Variants of an antibody Fv against a Streptomyces RelE/ParE family toxin

The surface covered by the binder runs from the target's N-terminal strand across the helices that follow it, and mixes hydrophobic with charged side chains. The target is a RelE/ParE family toxin from a Streptomyces type II toxin-antitoxin system, and the binder is an antibody Fv. All structures and binding effects are computed, not measured.

Target sequence: MYELRYDPIIETVWDSLPDQARDRFDRAILAACEDPFGTTEPYGIDDGITRTLVLPETAAVLLVSHAPRKILRILQITHLG

Starting design: VH: QVQLVQSGAEVKKPGASVKVSCKASGYVYDFLQSHWVRQAPGQGLEWMGRIRLSGPLIKYAPRLQDRVTMTRDTSTSTVYMELSSLRSEDTAVYYCAREEYENGKPYLVWGQGTTVTVSS VL: DVVMTQSPLSLPVTLGQPASISCKSSQSVVNDDGNNLLNWFQQRPGQSPRRLIYKASNRESGVPDRFSGSGSGTDFTLKISRVEAEDVGVYYCMQDLNGIGTFGQGTRLEIK

Predicted complex (target, then binder):
Amino acid sequence: MYELRYDPIIETVWDSLPDQARDRFDRAILAACEDPFGTTEPYGIDDGITRTLVLPETAAVLLVSHAPRKILRILQITHLG
Amino acid sequence: QVQLVQSGAEVKKPGASVKVSCKASGYVYDFLQSHWVRQAPGQGLEWMGRIRLSGPLIKYAPRLQDRVTMTRDTSTSTVYMELSSLRSEDTAVYYCAREEYENGKPYLVWGQGTTVTVSS
Amino acid sequence: DVVMTQSPLSLPVTLGQPASISCKSSQSVVNDDGNNLLNWFQQRPGQSPRRLIYKASNRESGVPDRFSGSGSGTDFTLKISRVEAEDVGVYYCMQDLNGIGTFGQGTRLEIK
């Protein structure tokens, strides 16, 4: 499992999502922490570390690092409505 | 692998407050739900509330909402439940539970329980 | 407030025989996604509770397959296909629609 990191601004956006959108995003982020490359797409050109996660209500940009620890970092959350 | 350790037993007088802690061992995702459930002697389970990260994400049982406060300290992986204006009927074992995942499937991890006795 | 009513309240069972516990809610527990937000818990003597079933029919990780849940809307059933000695305890249904949980009053399962 990847550890999860995000700045306070991301936490604020996450908490402001409607209940259903947040529940779906929670589950998608858990899946990404288990298998980031199998559950996300490359963000633009595949640089091996920058991913996008797209759901009906949200989109996120993620950064995957492997060393010294397996970390998934949420860089951006966008509420799509 | 995740274990929850609750704070020790407490004896309180009516009208006082109690704050019970629930600390997780190991890495936990801060956005996963935690619950508090209590059980009076010889009685069934009573759900008290759940904590999600903020605002409308914190839900309390309607019967307790005026007296219960749940908080989280992410730096210590600890959840708290505070119950104020204690009455004798608040005598119970207080359990915390945390939602966890294994191979994409959810399960609950439970604390050992904290006995709170309210007596005059 | 949603009221959860279990029956029976006491359930003596012979080892190796099936057991069935009913749970009825005063309101539908179906969310906007069509999921039945109904859970089943077990509490063995002297232990913390343990969730067995979530969303009416999904077994929690580590729960033996002799436990199964079924039902929808307001009527739900927990079944144990073959009761074992370790199944002694109290079983609770619990709804959590809209983030507010409510337990049933419990069913005590005992071996005859």

Binder residues carry the prefix HC (heavy chain) or LC (light chain), and residues without a prefix belong to the target. Numbering is sequential along each chain and follows no antibody scheme.

In the starting model, HC Y27, HC Y29, HC F31 and HC L32 of CDR-H1 lie across the target's first residues and the helix bearing L30. CDR-H2 faces D15, R22 and D26, CDR-H3 reaches L30 and E34, and the light chain sits beside R24 and R27. Each mutant is made from the best design so far, initially the starting design, and compared with it.

Engineered into the starting design, HC F31L is predicted to loosen binding greatly. The phenylalanine sits among L4, W14, D26, I29 and L30, a mostly hydrophobic pocket. With leucine, the binder has no reliable modelled position, perhaps because a smaller, branched side chain cannot fill the space as the flat ring does.

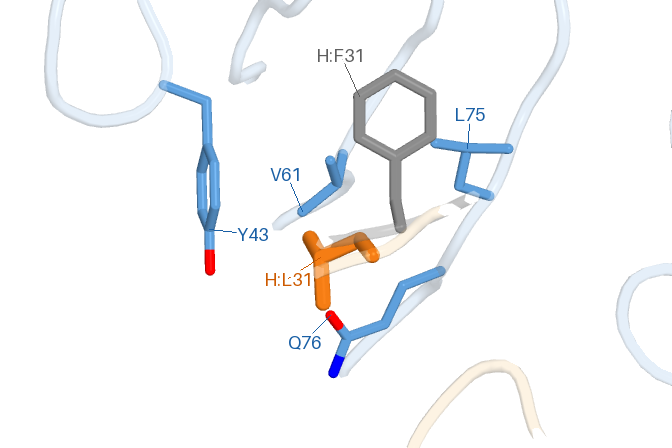
HC F31L is shown near Y43, V61, L75 and Q76, with the previous binder overlaid on the new pose, the old side chain in gray, the new in orange and target residues in blue. Each close-up shows one of several predicted models, with close polar atoms joined by dashes; a bond that most other predictions lack is treated as absent in the text.

The combination of HC L32Y, HC L53Y and LC D33W seems to diminish predicted affinity sharply. Beforehand, HC L32 rests against L30, HC L53 grazes Y6, E11 and D15, and LC D33 forms a salt bridge with R24. The edits add aromatic bulk and remove that bridge's acid, but the resulting complex is too uncertain to single out a cause.

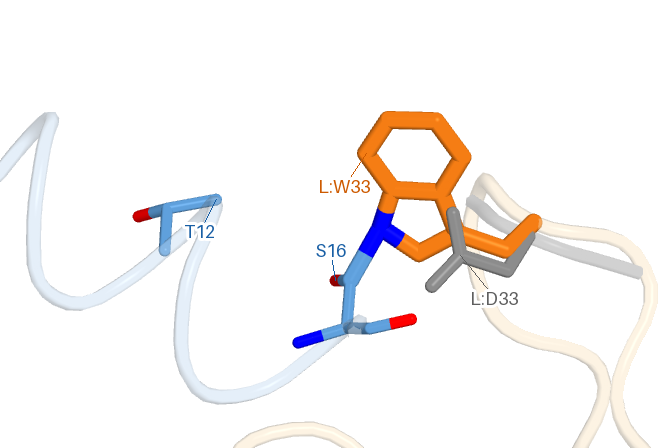
LC D33W is shown near T12 and S16, with the previous binder overlaid on the new pose.

Together, HC Y29W, HC D30F and HC N103K are expected to make a much looser binder. HC Y29 lies against M1, L4, L30 and C33 and hydrogen-bonds to the Y2 backbone, whereas HC D30 and HC N103 only brush Y6 and E34, respectively. No dependable pose emerges. Larger rings may crowd CDR-H1, though the edits cannot be separated.

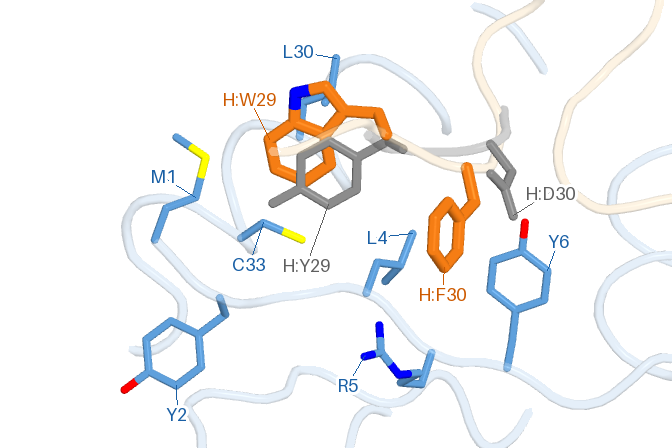
HC Y29W and HC D30F are shown with M1, Y2, L4, Y6, L30 and C33.

The sequence containing HC Y29W, HC G104N and LC D32N is predicted to bind more loosely. Besides the tyrosine, it replaces a CDR-H3 glycine whose backbone hydrogen-bonds to E34 and a CDR-L1 aspartate at the margin of Q20. Losing glycine can restrict a loop's shape, but the mutant's contacts are too uncertain to show whether that happens here.

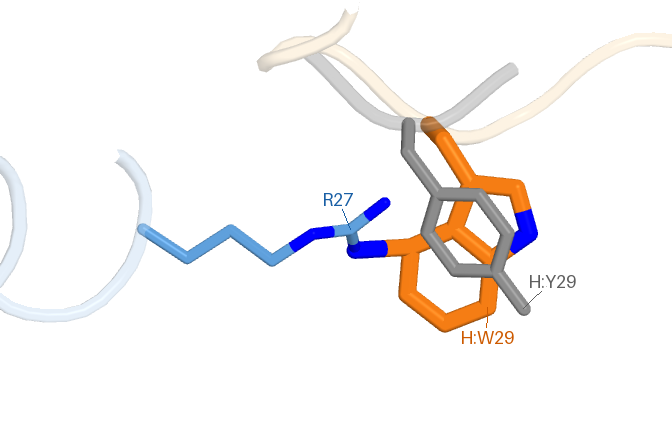
HC Y29W is shown near R27, with the previous binder overlaid on the new pose.

For the mutant with HC Y29L, HC R52Y and HC L57Q, computed binding is far weaker than that of the best design so far. In CDR-H2, HC R52 originally pairs with D26, and HC L57 leans on D15 and R22. An aromatic ring, a charge and a nonpolar side chain are replaced at once, and the model settles on no convincing arrangement.

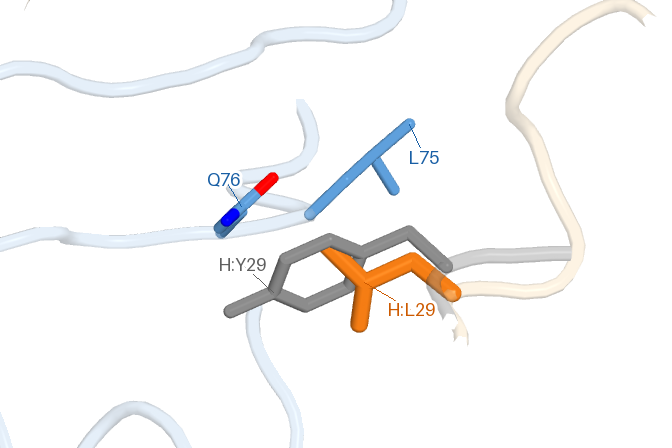
HC Y29L is shown near L75 and Q76, with the previous binder overlaid on the new pose.

HC R52Q, placed alone in the best design so far, shifts predicted binding unfavorably. The arginine forms a salt bridge with D26 but also lies close to the positive R22, and neutral glutamine would remove both attraction and repulsion. Although the new pose is doubtful, the result suggests that the bridge is worth more than the repulsion costs.

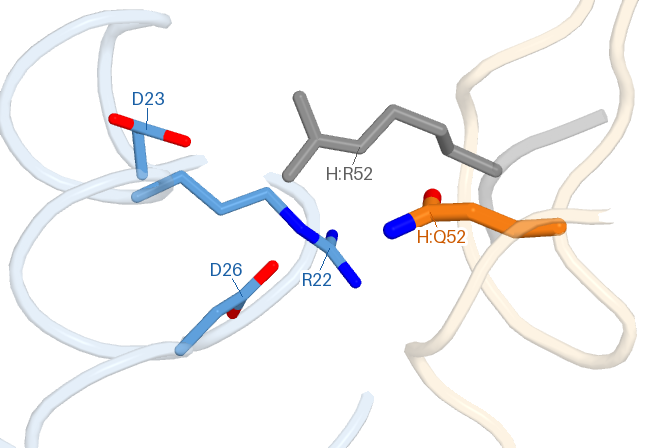
HC R52Q is shown with R22, D23 and D26.

Introducing HC F31V greatly loosens modelled binding, and the binder can no longer be placed with confidence. Valine is hydrophobic but short, and probably cannot span the pocket from L4 and W14 to I29 and L30. As with leucine, nonpolar character alone appears insufficient.

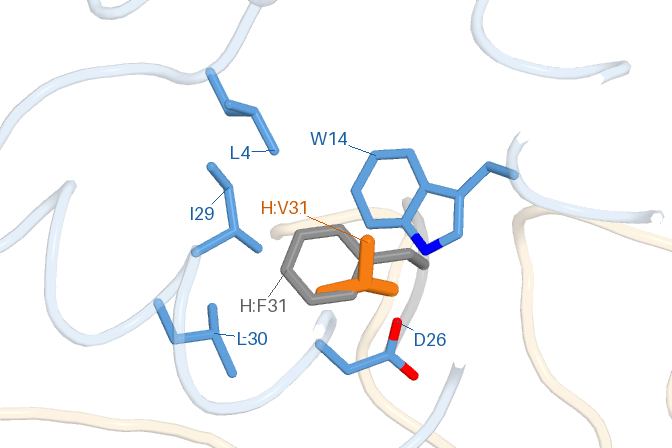
HC F31V is shown with L4, W14, D26, I29 and L30.

HC F31Y seems to reduce computed affinity steeply. Tyrosine keeps the ring that occupies the pocket and adds only a hydroxyl, yet it yields no trustworthy pose. The pocket may have little tolerance for extra length or a buried polar group.

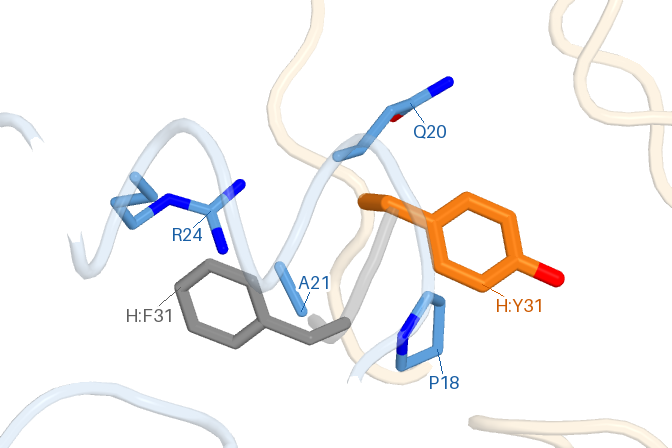
HC F31Y is shown near P18, Q20, A21 and R24, with the previous binder overlaid on the new pose.

HC Y29F is expected to make the Fv a looser binder. Phenylalanine could still cover M1, L4, L30 and C33, but it lacks a hydroxyl to offer the Y2 backbone. That hydrogen bond plausibly matters, although the mutant's geometry is uncertain.

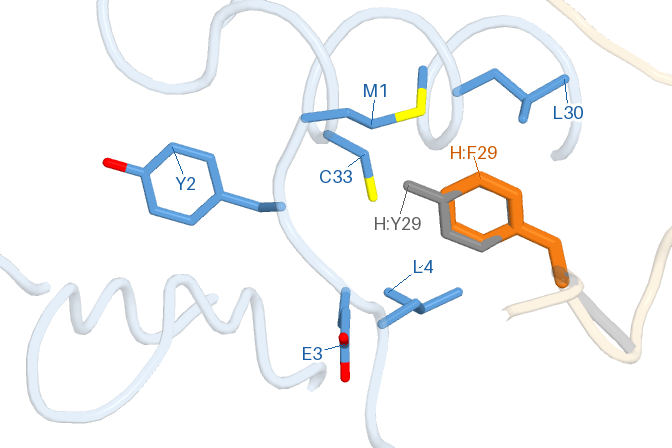
HC Y29F is shown with M1, Y2, E3, L4, L30 and C33.

The sequence containing HC F31N binds far more loosely in the prediction, with no well-defined placement. A small amide replaces the ring beside L4, W14 and I29, and would probably give up favorable contacts with water while leaving much of the pocket empty.

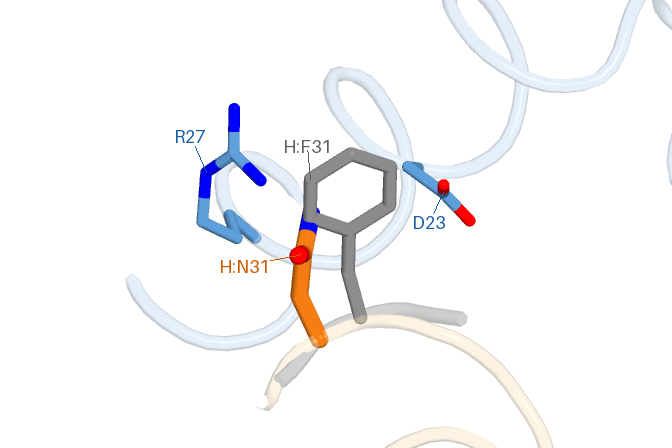
HC F31N is shown near D23 and R27, with the previous binder overlaid on the new pose.

For the HC S54M mutant, predicted binding is stronger than that of the best design so far. This CDR-H2 serine hydrogen-bonds to D15, whereas methionine lies against Y6, E11 and W14. Its flexible, nonpolar chain suits aromatic neighbors and probably gains more than the hydrogen bond provides. Elsewhere, LC K55 is no longer close to the like-charged R27. The edit is carried forward.

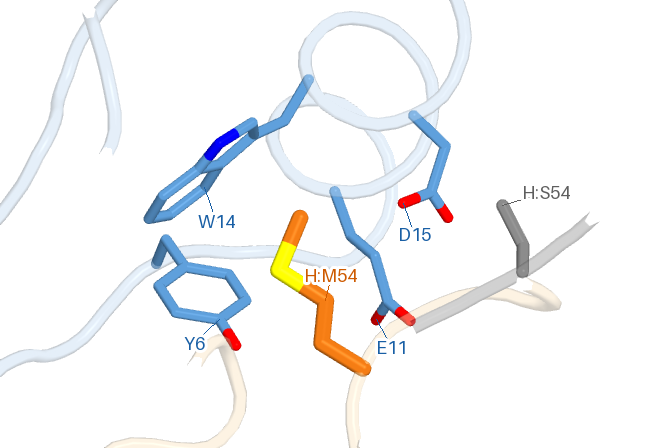
HC S54M is shown with Y6, E11, W14 and D15, with the previous binder overlaid on the new pose.

HC Q33Y, HC E102D and LC D32S, when placed in that design, shift computed binding favorably. HC position 33 has no consistent target contact before or after, and HC position 102 stays at the fringe of E34. LC S32 gains a hydrogen bond to Q20, and the adjacent LC D33 gains a salt bridge with R27. These polar contacts may explain the improvement, but no edit can be credited individually. All three are kept.

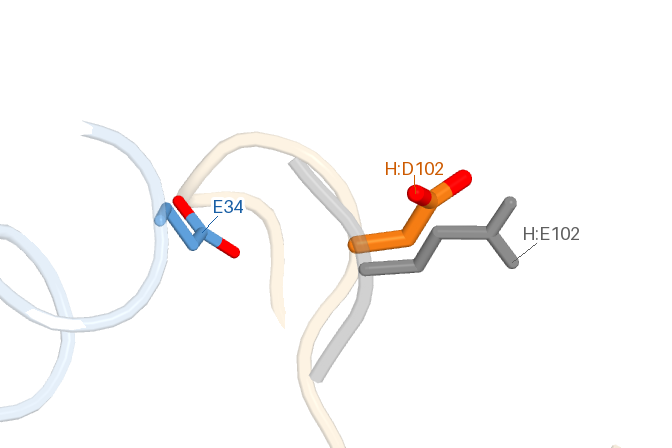
HC E102D is shown with E34.

Engineered into the updated design, HC Y29F, HC M54S and HC L57I are predicted to loosen binding greatly. HC F29 retains the tyrosine's packing but loses the bond to Y2, and HC S54 touches E11 without reaching Y6 or W14. HC I57 keeps contact with R22 and adds D15. Elsewhere, HC K59 gains a salt bridge with D19, while HC D30 loses a hydrogen bond to Y6. The decline agrees with the earlier single edits at HC positions 29 and 54.

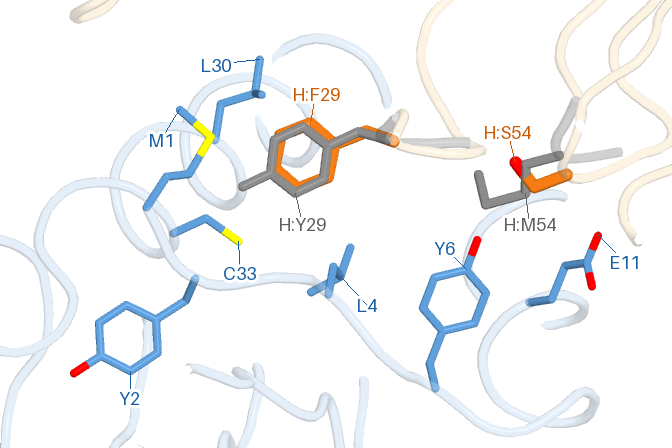
HC Y29F and HC M54S are shown with M1, Y2, L4, Y6, E11, L30 and C33.

The set of HC Y29L, HC G55S and HC D102Y seems to diminish modelled affinity severely. HC L29 reaches only M1, giving up L4, L30, C33 and the bond to Y2. The backbone hydrogen bond from HC G55 to E11 gives way to packing and hydrogen bonding between HC S55 and D15. HC Y102 remains marginal to E34, and HC D30 now rests against Y6. The lost tyrosine contacts are a plausible cause, though not an isolated one.

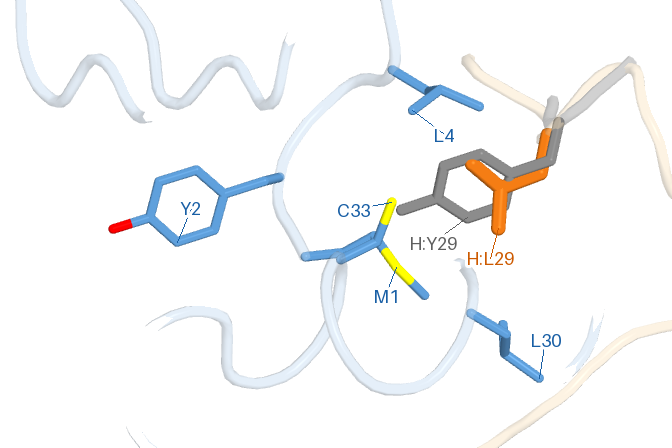
HC Y29L is shown with M1, Y2, L4, L30 and C33.

HC Y27R, HC L57D and HC G104R are expected to make a far looser binder. HC Y27 lies along E3 and hydrogen-bonds to the L4 backbone, whereas arginine bonds only to the M1 backbone. HC D57 stays against R22 and pairs with its charge, but approaches the negative D19. HC R104 keeps the backbone bond to E34 and adds salt bridges with E34 and D35.

Around these edits, HC K59 pairs with D19 and HC P56 meets D15, but HC R50 nears the positive R22, and hydrogen bonds from HC D30 to Y6 and from the HC N103 backbone to E34 disappear. The new salt bridges apparently fail to offset the lost contacts and added repulsion.

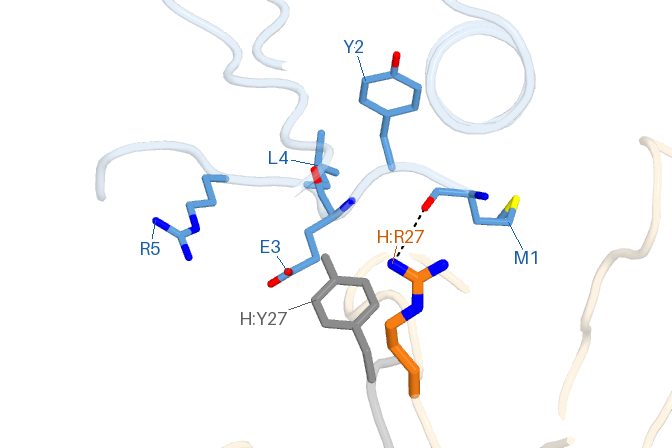
HC Y27R is shown with M1, Y2, E3, L4 and R5.

The sequence containing HC Y27I, HC F31H and HC G55N is computed to bind much more loosely. It replaces the tyrosine along the target's strand, the phenylalanine in the pocket and the glycine bonded to E11. Histidine's smaller, polar ring may suit the pocket poorly, but the edits come together and leave no reliable structure to interpret.

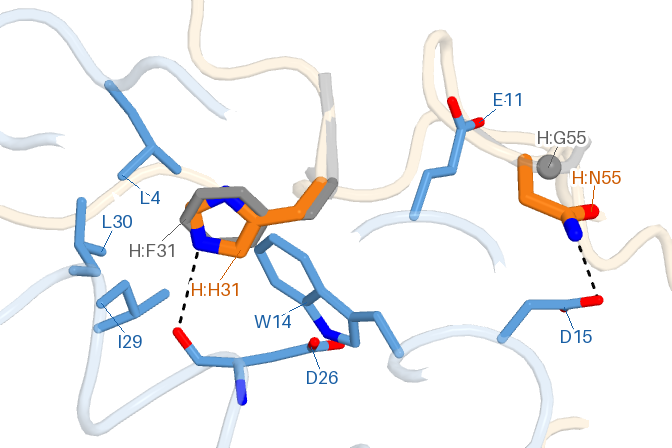
HC F31H and HC G55N are shown with L4, E11, W14, D15, D26, I29 and L30.

When HC F31Y is assessed in the updated background, predicted binding is far weaker than that of the best design so far. This time the ring keeps the phenylalanine's neighbors and adds a hydrogen bond to the L30 backbone. However, HC N103 loses its backbone bond to E34, and HC R50 approaches R22. Accommodating the hydroxyl may disturb the wider interface by more than the new bond repays.

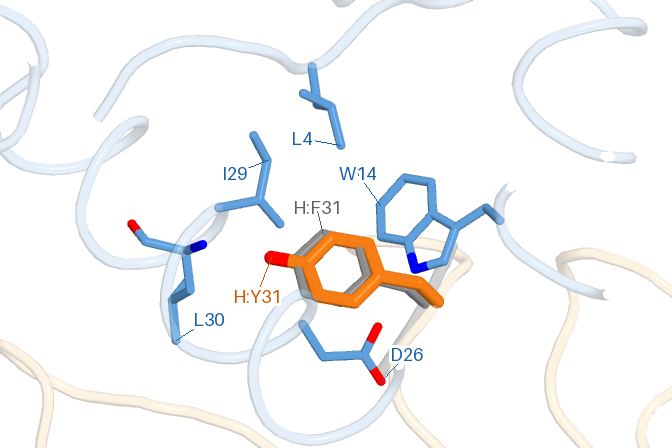
HC F31Y is shown with L4, W14, D26, I29 and L30.

Placed in the best design so far, HC P56K gives a large favorable shift in predicted binding. The proline makes no lasting target contact, whereas the lysine hydrogen-bonds to D15 through its backbone, and framework residue HC R72 gains a salt bridge with E11. Proline lacks an amide hydrogen and constrains a loop, so the benefit may come more from freeing the CDR-H2 backbone than from adding a charge. The edit is kept.

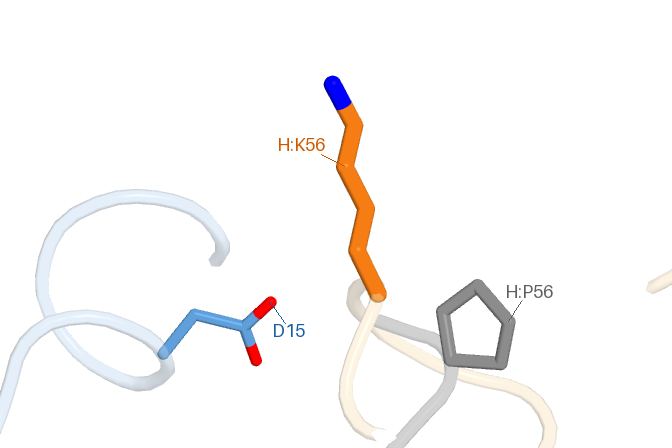
HC P56K is shown with D15.

This last mutant is the best design overall. It carries HC Q33Y, HC S54M, HC P56K, HC E102D and LC D32S, has a confidently modelled interface, and is predicted to bind far better than the starting design.

Final design: VH: QVQLVQSGAEVKKPGASVKVSCKASGYVYDFLYSHWVRQAPGQGLEWMGRIRLMGKLIKYAPRLQDRVTMTRDTSTSTVYMELSSLRSEDTAVYYCAREEYDNGKPYLVWGQGTTVTVSS VL: DVVMTQSPLSLPVTLGQPASISCKSSQSVVNSDGNNLLNWFQQRPGQSPRRLIYKASNRESGVPDRFSGSGSGTDFTLKISRVEAEDVGVYYCMQDLNGIGTFGQGTRLEIK

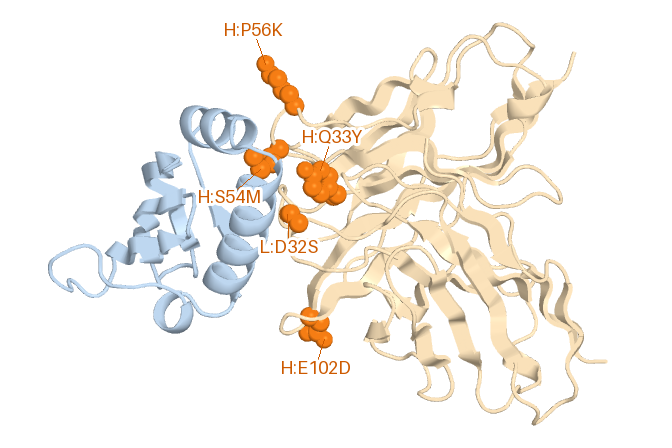
The whole final complex is shown with the target in pale blue, the binder in pale orange and the side chains that differ from the start as orange spheres.

The predictions favor a binder that covers the target's hydrophobic surface around L4, W14 and L30 with closely matched aromatic rings from CDR-H1. HC position 31 does best with phenylalanine, and HC position 29 with tyrosine, which both packs and bonds to the Y2 backbone. HC Y27 also bonds to the target's backbone, though it is never edited alone.

In CDR-H2, the predictions favor arginine at HC position 52 opposite D26, methionine at HC position 54 against Y6 and W14, and lysine over proline at HC position 56, where the backbone can bond to D15. Polar contacts complete the rim, including HC G104 with E34, LC S32 with Q20 and LC D33 with R24, although their support comes only from combined edits.

The predictions disfavor smaller or more polar residues at HC position 31, even tyrosine, as well as removing the hydroxyl at HC position 29 or the charge at HC position 52. They also argue against trading the central aromatic contacts for extra salt bridges at the edge.